# Designing a minibinder for a TetR-like C-terminal domain-containing protein

The target is a TetR-like C-terminal domain-containing protein from Absicoccus porci.

Target sequence: MKKTIQKMCDEMKQLLINRGTYDEQSFRILYQYNYYGAVGAIHDWVDRGCQESPEEFGNILYGIVEKQYQ

Starting binder: SRRRRLREALRKVFDQIFAFAFGRDPKDSPNPVLVFFVLVAIADYLFDLIDDDDDDDDDDDDVREEIISQLRSLVPHVTRVVSQ

All structures and outcomes here are computed predictions, not experimental measurements.

## L to Q at position 6, F to W at 20, V to F at 38, V to I at 75

How does the starting binder respond to these mutations across its three helices?

Result: Predicted affinity falls, and the start remains the current lead. Binder F38 still meets target A38 and V65 but loses L61, perhaps because a ring fits poorly there. W20 reaches target G58, while binder I17 loses G58 and Y62, and R24 loses its salt bridge to target E66.

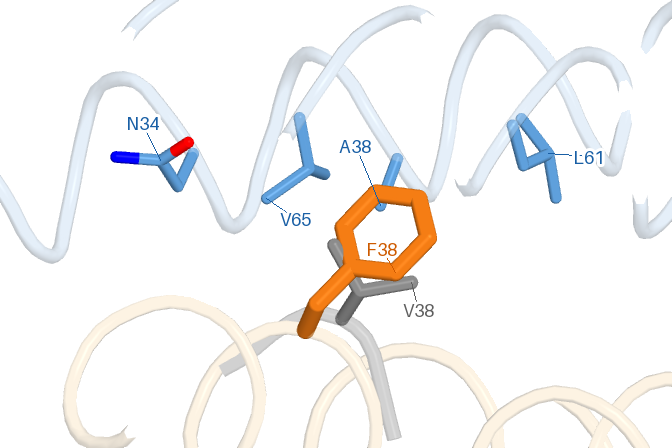
V to F at position 38 near target A38, L61 and V65, with the old side chain gray, the new orange and the target's residues blue. Dashes in these pictures mark polar contacts in a single prediction; some don't hold up in repeat predictions, and the text doesn't count them.

## L to K at position 10, L to V at 34, V to A at 38, F to M at 47

What follows from a new charge in helix 1 and smaller side chains in helix 2?

Result: The variant is predicted to impair binding and is dropped. Binder K10 gives up leucine's packing against target I42 and W45, and A38 only grazes the target. Lost hydrophobic contact is a plausible cause.

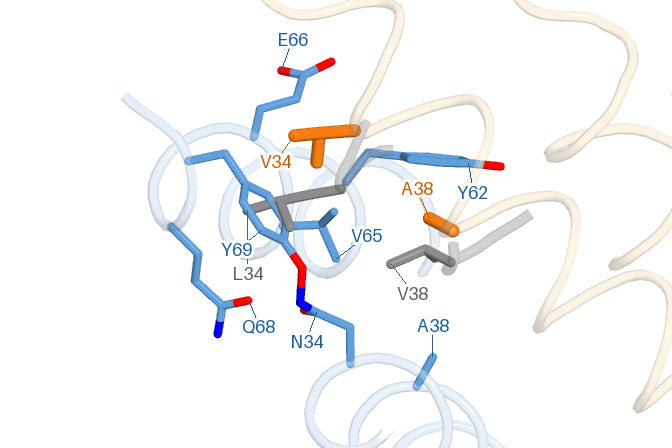
L to V at position 34 and V to A at 38, near target A38, Y62, V65 and Y69.

## F to Y at position 20, L to H at 34, R to K at 64, R to Q at 72

Do polar rings and shorter helix 3 side chains make a difference?

Result: Predicted affinity holds steady, so the current lead stays. Binder Y20 and H34 add hydrogen bonds to target N59 and Y69 respectively, while K64 lets go of target M1. The new bonds may only repay the cost of shedding water.

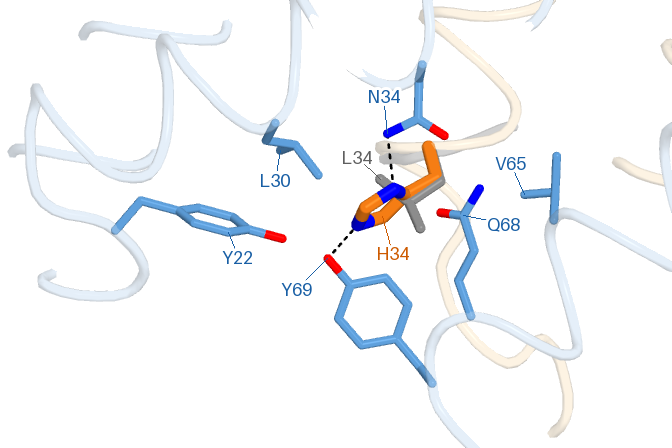
L to H at position 34, near target L30, N34 and Y69.

## F to K at position 20, P to R at 30

What do basic residues in helix 1 and the following loop do?

Result: Predicted affinity rises, and this variant becomes the current lead. Binder K20 keeps phenylalanine's contact with target Y62. Where proline packed against target E66, R30 makes a backbone hydrogen bond, and binder S29 also bonds to E66, although R24's salt bridge goes. Removing proline may let the loop settle, but neither mutation is tested alone.

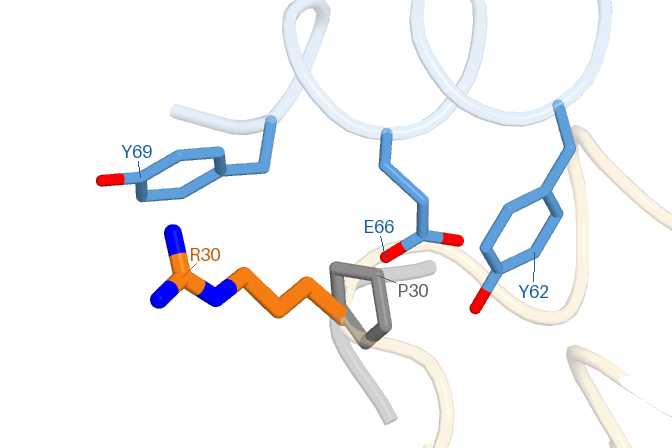
P to R at position 30, near target Y62, E66 and Y69.

## R to K at position 64, S to R at 83

How do these helix 3 mutations affect the current lead?

Result: Predicted binding is essentially unchanged, and neither is kept. Binder K64 meets target M1 as arginine did. R83 loses serine's hydrogen bond to target R19, suggesting that this peripheral bond matters little.

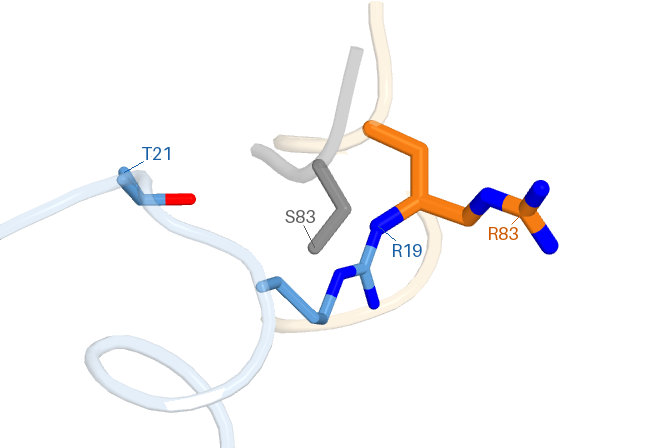
S to R at position 83, near target R19 and T21.

## V to A at position 13, V to D at 35, A to L at 41, S to M at 83

What happens when side chains change size or charge in every helix?

Result: Predicted affinity falls sharply, and the variant is discarded. The binder shifts on the target. Its A13 loses valine's contacts with target W45 and F57, D35 puts a charge against target Y62, and the larger L41 reaches target Y31 and N34. Lost packing, charge burial or crowding could each contribute.

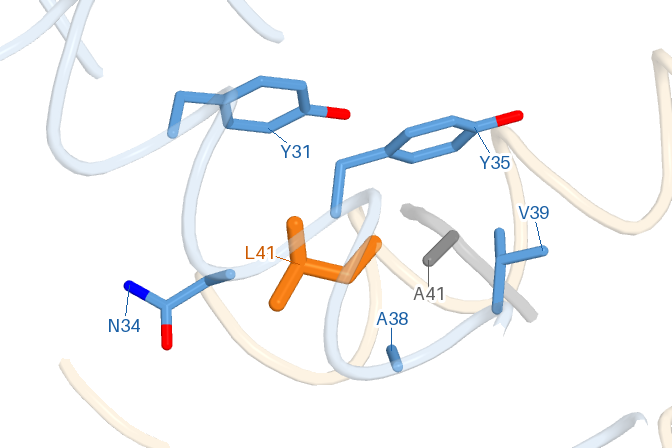
A to L at position 41, near target Y31, N34 and Y35.

## V to T at position 13, K to L at 20, F to I at 37, R to K at 64

How does a hydroxyl at 13 fare alongside aliphatic residues at 20 and 37?

Result: Predicted affinity stays level, leaving the current lead in place. Binder T13 trades contact with target W45 for a hydrogen bond to the backbone of P54. I37 loses target F27 and L30 but finds Y35, and L20 adds N59. Gains and losses may cancel.

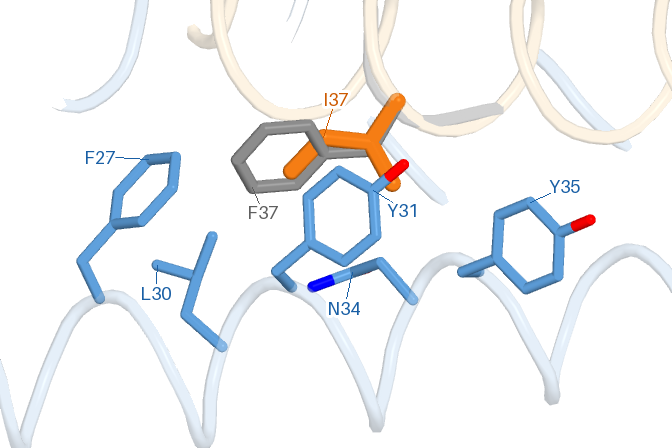
F to I at position 37, near target F27, L30, Y31, N34 and Y35.

## F to V at position 37, F to Y at 47, L to F at 71, V to T at 78

What comes of altering these hydrophobic residues in helices 2 and 3?

Result: This set is predicted to impair binding severely and is rejected. Binder Y47, F71 and T78 all lose steady contact with the target's first helix, where their predecessors covered M1, I5, M8 and M12. That loss probably matters more than V37, whose contacts match those of the tolerated isoleucine.

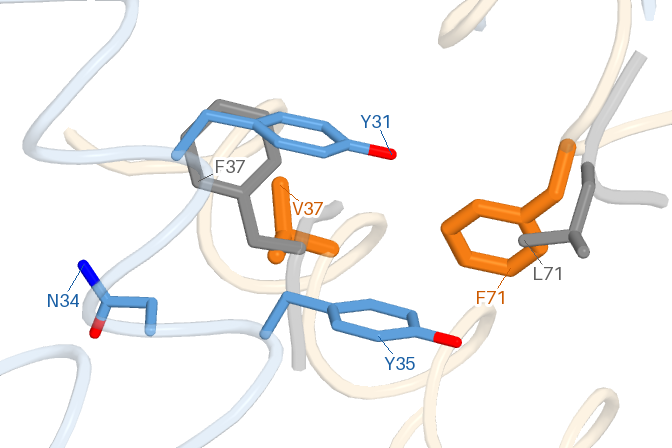
F to V at position 37 and L to F at 71, with the old binder laid onto the new pose near target Y31, N34 and Y35.

## N to D at position 31, F to L at 36, R to E at 72, L to N at 74

How does a more acidic binder behave?

Result: Predicted affinity drops, so the current lead stands. Binder D31 forms a salt bridge with target R19 but abandons asparagine's bonds to the backbone of V65 and E66. Binder S29 and R30 also release E66, suggesting that the bridge cannot replace the loop's network.

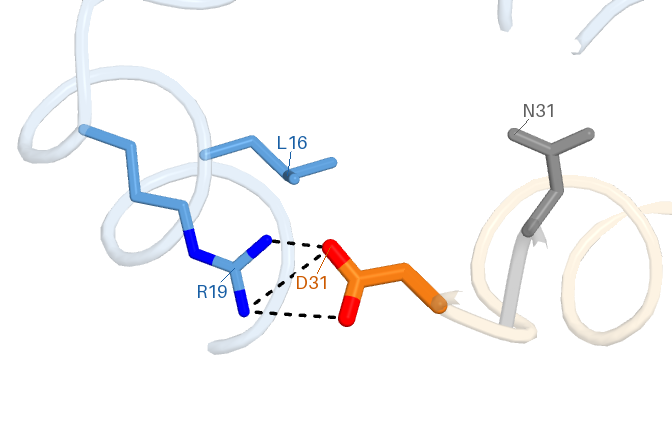
N to D at position 31, with the old binder laid onto the new pose near target L16 and R19.

## D to W at position 44, V to R at 75

What if an acid becomes aromatic and a valine becomes basic?

Result: The pair is predicted to impair binding and is not retained. Binder W44 loses aspartate's hydrogen bond to target Y35. R75 gains a salt bridge with target E11 but gives up M8 and M12, methionines that likely prefer a nonpolar partner.

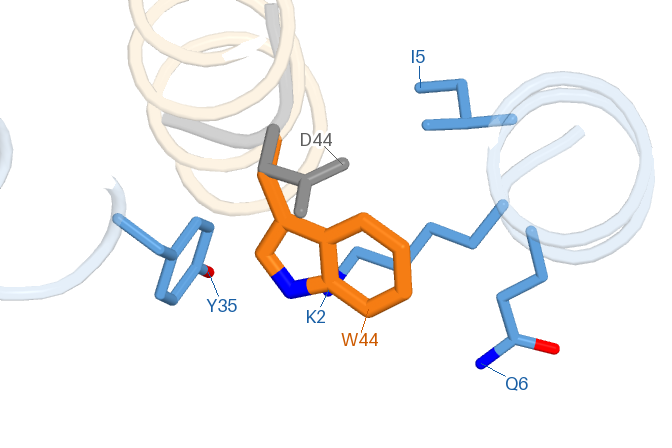
D to W at position 44, near target K2, I5 and Y35.

## K to L at position 20, F to E at 36, F to L at 37, L to F at 71

What is the effect of replacing neighboring helix 2 rings while changing the other helices?

Result: Predicted affinity declines, and the current lead stays. Binder E36 meets target C9 instead of M12, and L37 loses target F27 and L30. F71 keeps target I5 and M8 this time. The charge beside a hydrophobic surface is one possible cause.

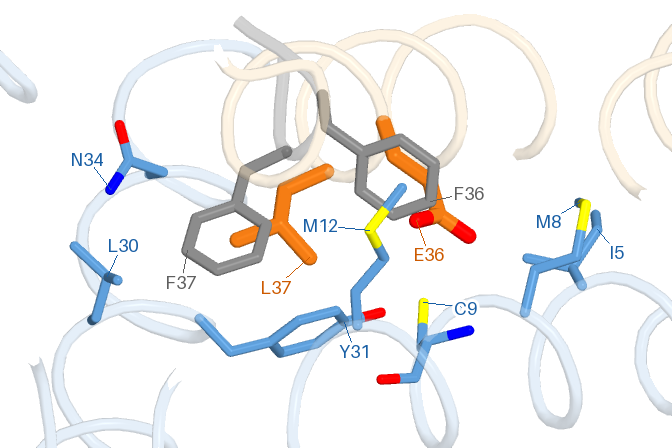
F to L at position 37 and F to E at 36, near target C9, M12, Y31 and N34.

## V to M at position 13, V to E at 38, Y to I at 45, V to W at 78

How does the binder take larger residues at these valines and an isoleucine at 45?

Result: These mutations are predicted to impair binding and are dropped. Binder M13 adds target G58, but neighboring I17 loses L61 and Y62. Binder E38 leaves target A38 and L61, a nonpolar patch that probably disfavors carboxylates, and I45 loses target H43.

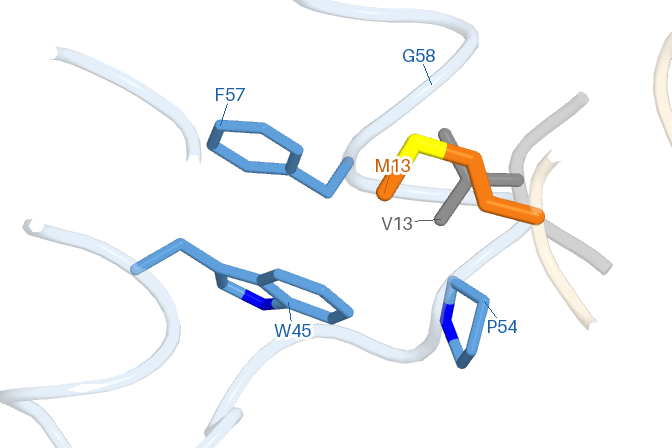
V to M at position 13, near target W45, P54, F57 and G58.

## K to R at position 12, L to S at 34

What do an arginine in helix 1 and a serine in helix 2 change?

Result: Predicted affinity barely moves, and neither mutation is adopted. Binder R12 adds a salt bridge to target E55, while S34 moves from target L30, N34 and Q68 to E66 and Y69. New polar contacts may offset the lost packing.

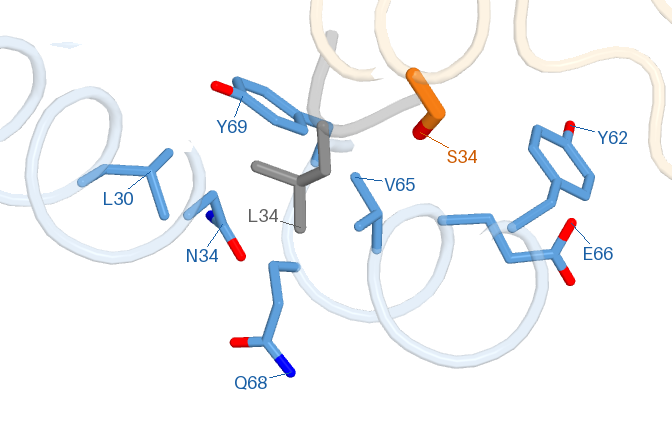
L to S at position 34, near target L30, N34, E66 and Y69.

## A to Y at position 21, N to H at 31, D to V at 44, T to W at 79

How do added rings combine with a valine at 44?

Result: Predicted affinity falls, and the current lead is unchanged. Binder H31 keeps a bond to target E66 but loses the one to V65, and V44 cannot hydrogen-bond to target Y35. Despite its size, Y21 only brushes target Y62. The missing bonds may explain the decline.

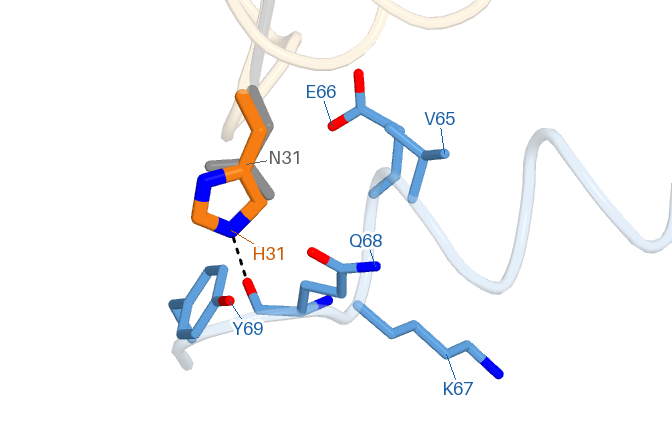
N to H at position 31, near target V65, E66 and Y69.

## A to Y at position 9, V to T at 13, Y to F at 45, S to D at 73

What follows from adding hydroxyl-bearing residues to helix 1, with changes in both other helices?

Result: The variant is predicted to improve binding and becomes the current lead. Binder Y9 lies against target W45, C50 and P54, where alanine hardly reached. T13 again bonds to the target's P54 backbone and releases W45, so tyrosine may supply the packing that threonine surrenders. F45 retains target I42 and H43, and D73 makes no lasting contact. Individual contributions remain unresolved.

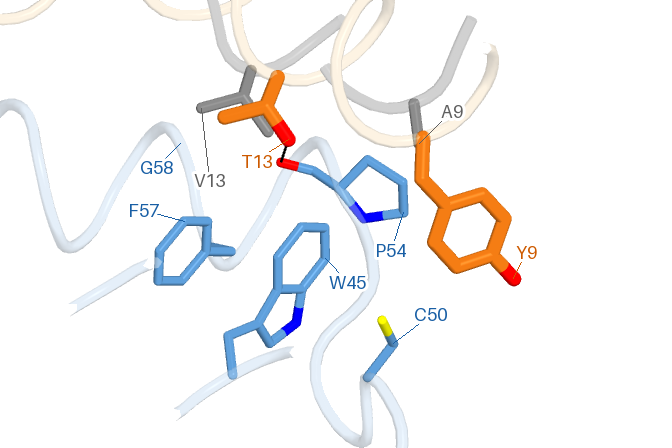
V to T at position 13 and A to Y at 9, near target W45, C50, P54 and F57.

## Q to T at position 16, I to S at 17, I to L at 68, T to Y at 79

How does the current lead respond to paired mutations in helices 1 and 3?

Result: Predicted affinity falls steeply, and the variant is discarded. No reliable binding arrangement emerges, so new contacts cannot be read. Previously, binder Q16 bonded to target N59 and I17 covered G58, L61 and Y62; shorter replacements may undermine that anchor.

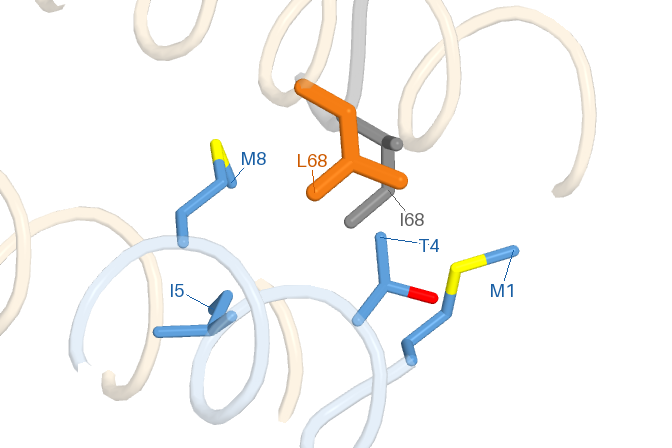
I to L at position 68, near target M1, T4, I5 and M8.

## L to M at position 34, R to Q at 72

What do methionine in helix 2 and glutamine in helix 3 do?

Result: Together they are predicted to impair binding, and the current lead stays. Binder M34 loses target Q68, and nearby N31 loses bonds to the backbone of target E66 and Q68. Q72 rests on target M8. Disturbance of the loop is a possible explanation.

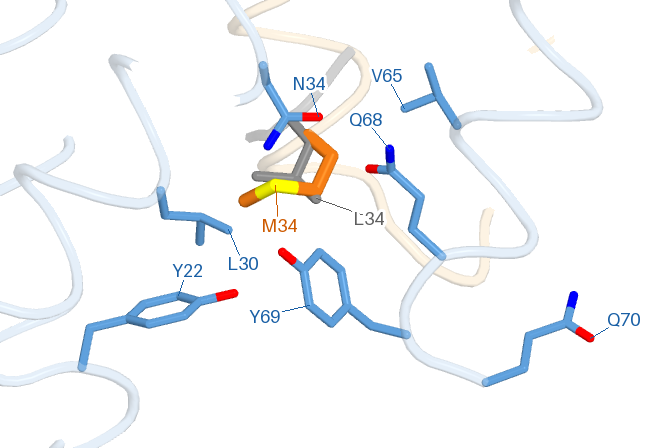
L to M at position 34, near target L30, N34 and Q68.

## Q to K at position 16, I to A at 17, P to A at 32, L to Y at 71

How do alanines, a lysine and a tyrosine fare together?

Result: A large fall in affinity is predicted, and the variant is rejected. Its placement is too uncertain to assign contacts. Binder Q16 and I17 are again both replaced, hinting at their importance, though tyrosine may also fit poorly where L71 met target I5 and M8.

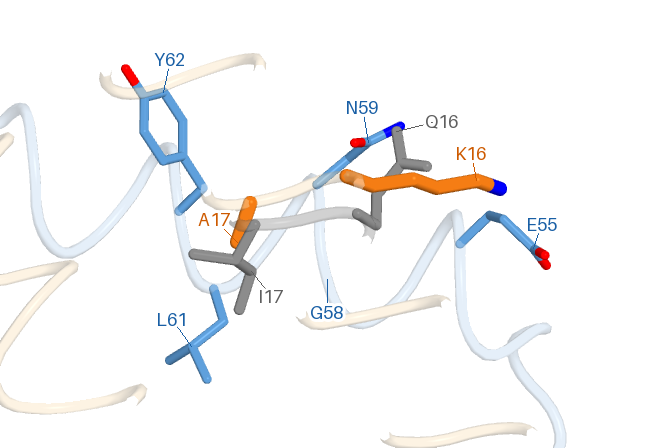
Q to K at position 16 and I to A at 17, with the variant laid onto the earlier design's pose near target N59, L61 and Y62.

## The final design and what the target wants

The best design carries Y9, T13, K20, R30, F45 and D73. Its predicted affinity is far above the start's, and its interface is modelled confidently.

Final binder: SRRRRLREYLRKTFDQIFAKAFGRDPKDSRNPVLVFFVLVAIADFLFDLIDDDDDDDDDDDDVREEIISQLRDLVPHVTRVVSQ

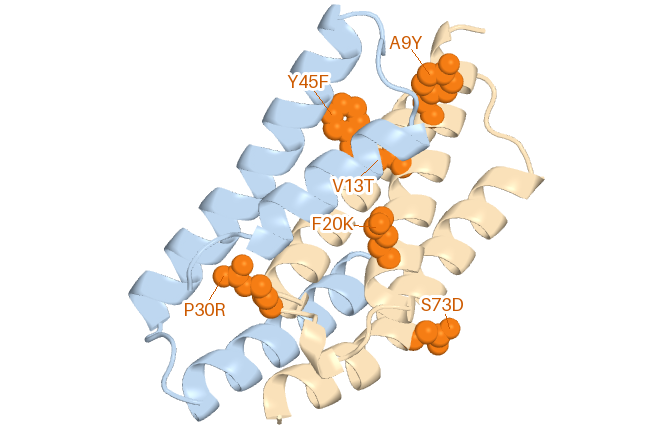
The whole final complex, with the target pale blue, the binder pale orange and side chains that differ from the start as orange spheres.

The predictions favor close hydrophobic packing edged by hydrogen bonds, though grouped mutations make each position's role an inference. In binder helix 1, they favor aromatic Y9 against target W45, T13 at the P54 backbone, nonpolar L10 on I42, and Q16 with I17 against N59, L61 and Y62. K20 and R30 are favored as a pair, with the loop's N31 bonding to the target backbone around E66.

In binder helix 2, the preference is for a compact valine at 38 against target A38 and L61, and aspartate at 44 to bond with target Y35. Binder F36, F47, L71, V75 and V78 provide nonpolar cover for target I5, M8 and M12. Binder positions 64 and 83 appear more forgiving.

The predictions argue against charges at binder positions 10, 35, 36, 38 and 75, rings at 71, shrinking I17, and trading existing packing or loop bonds for a new salt bridge.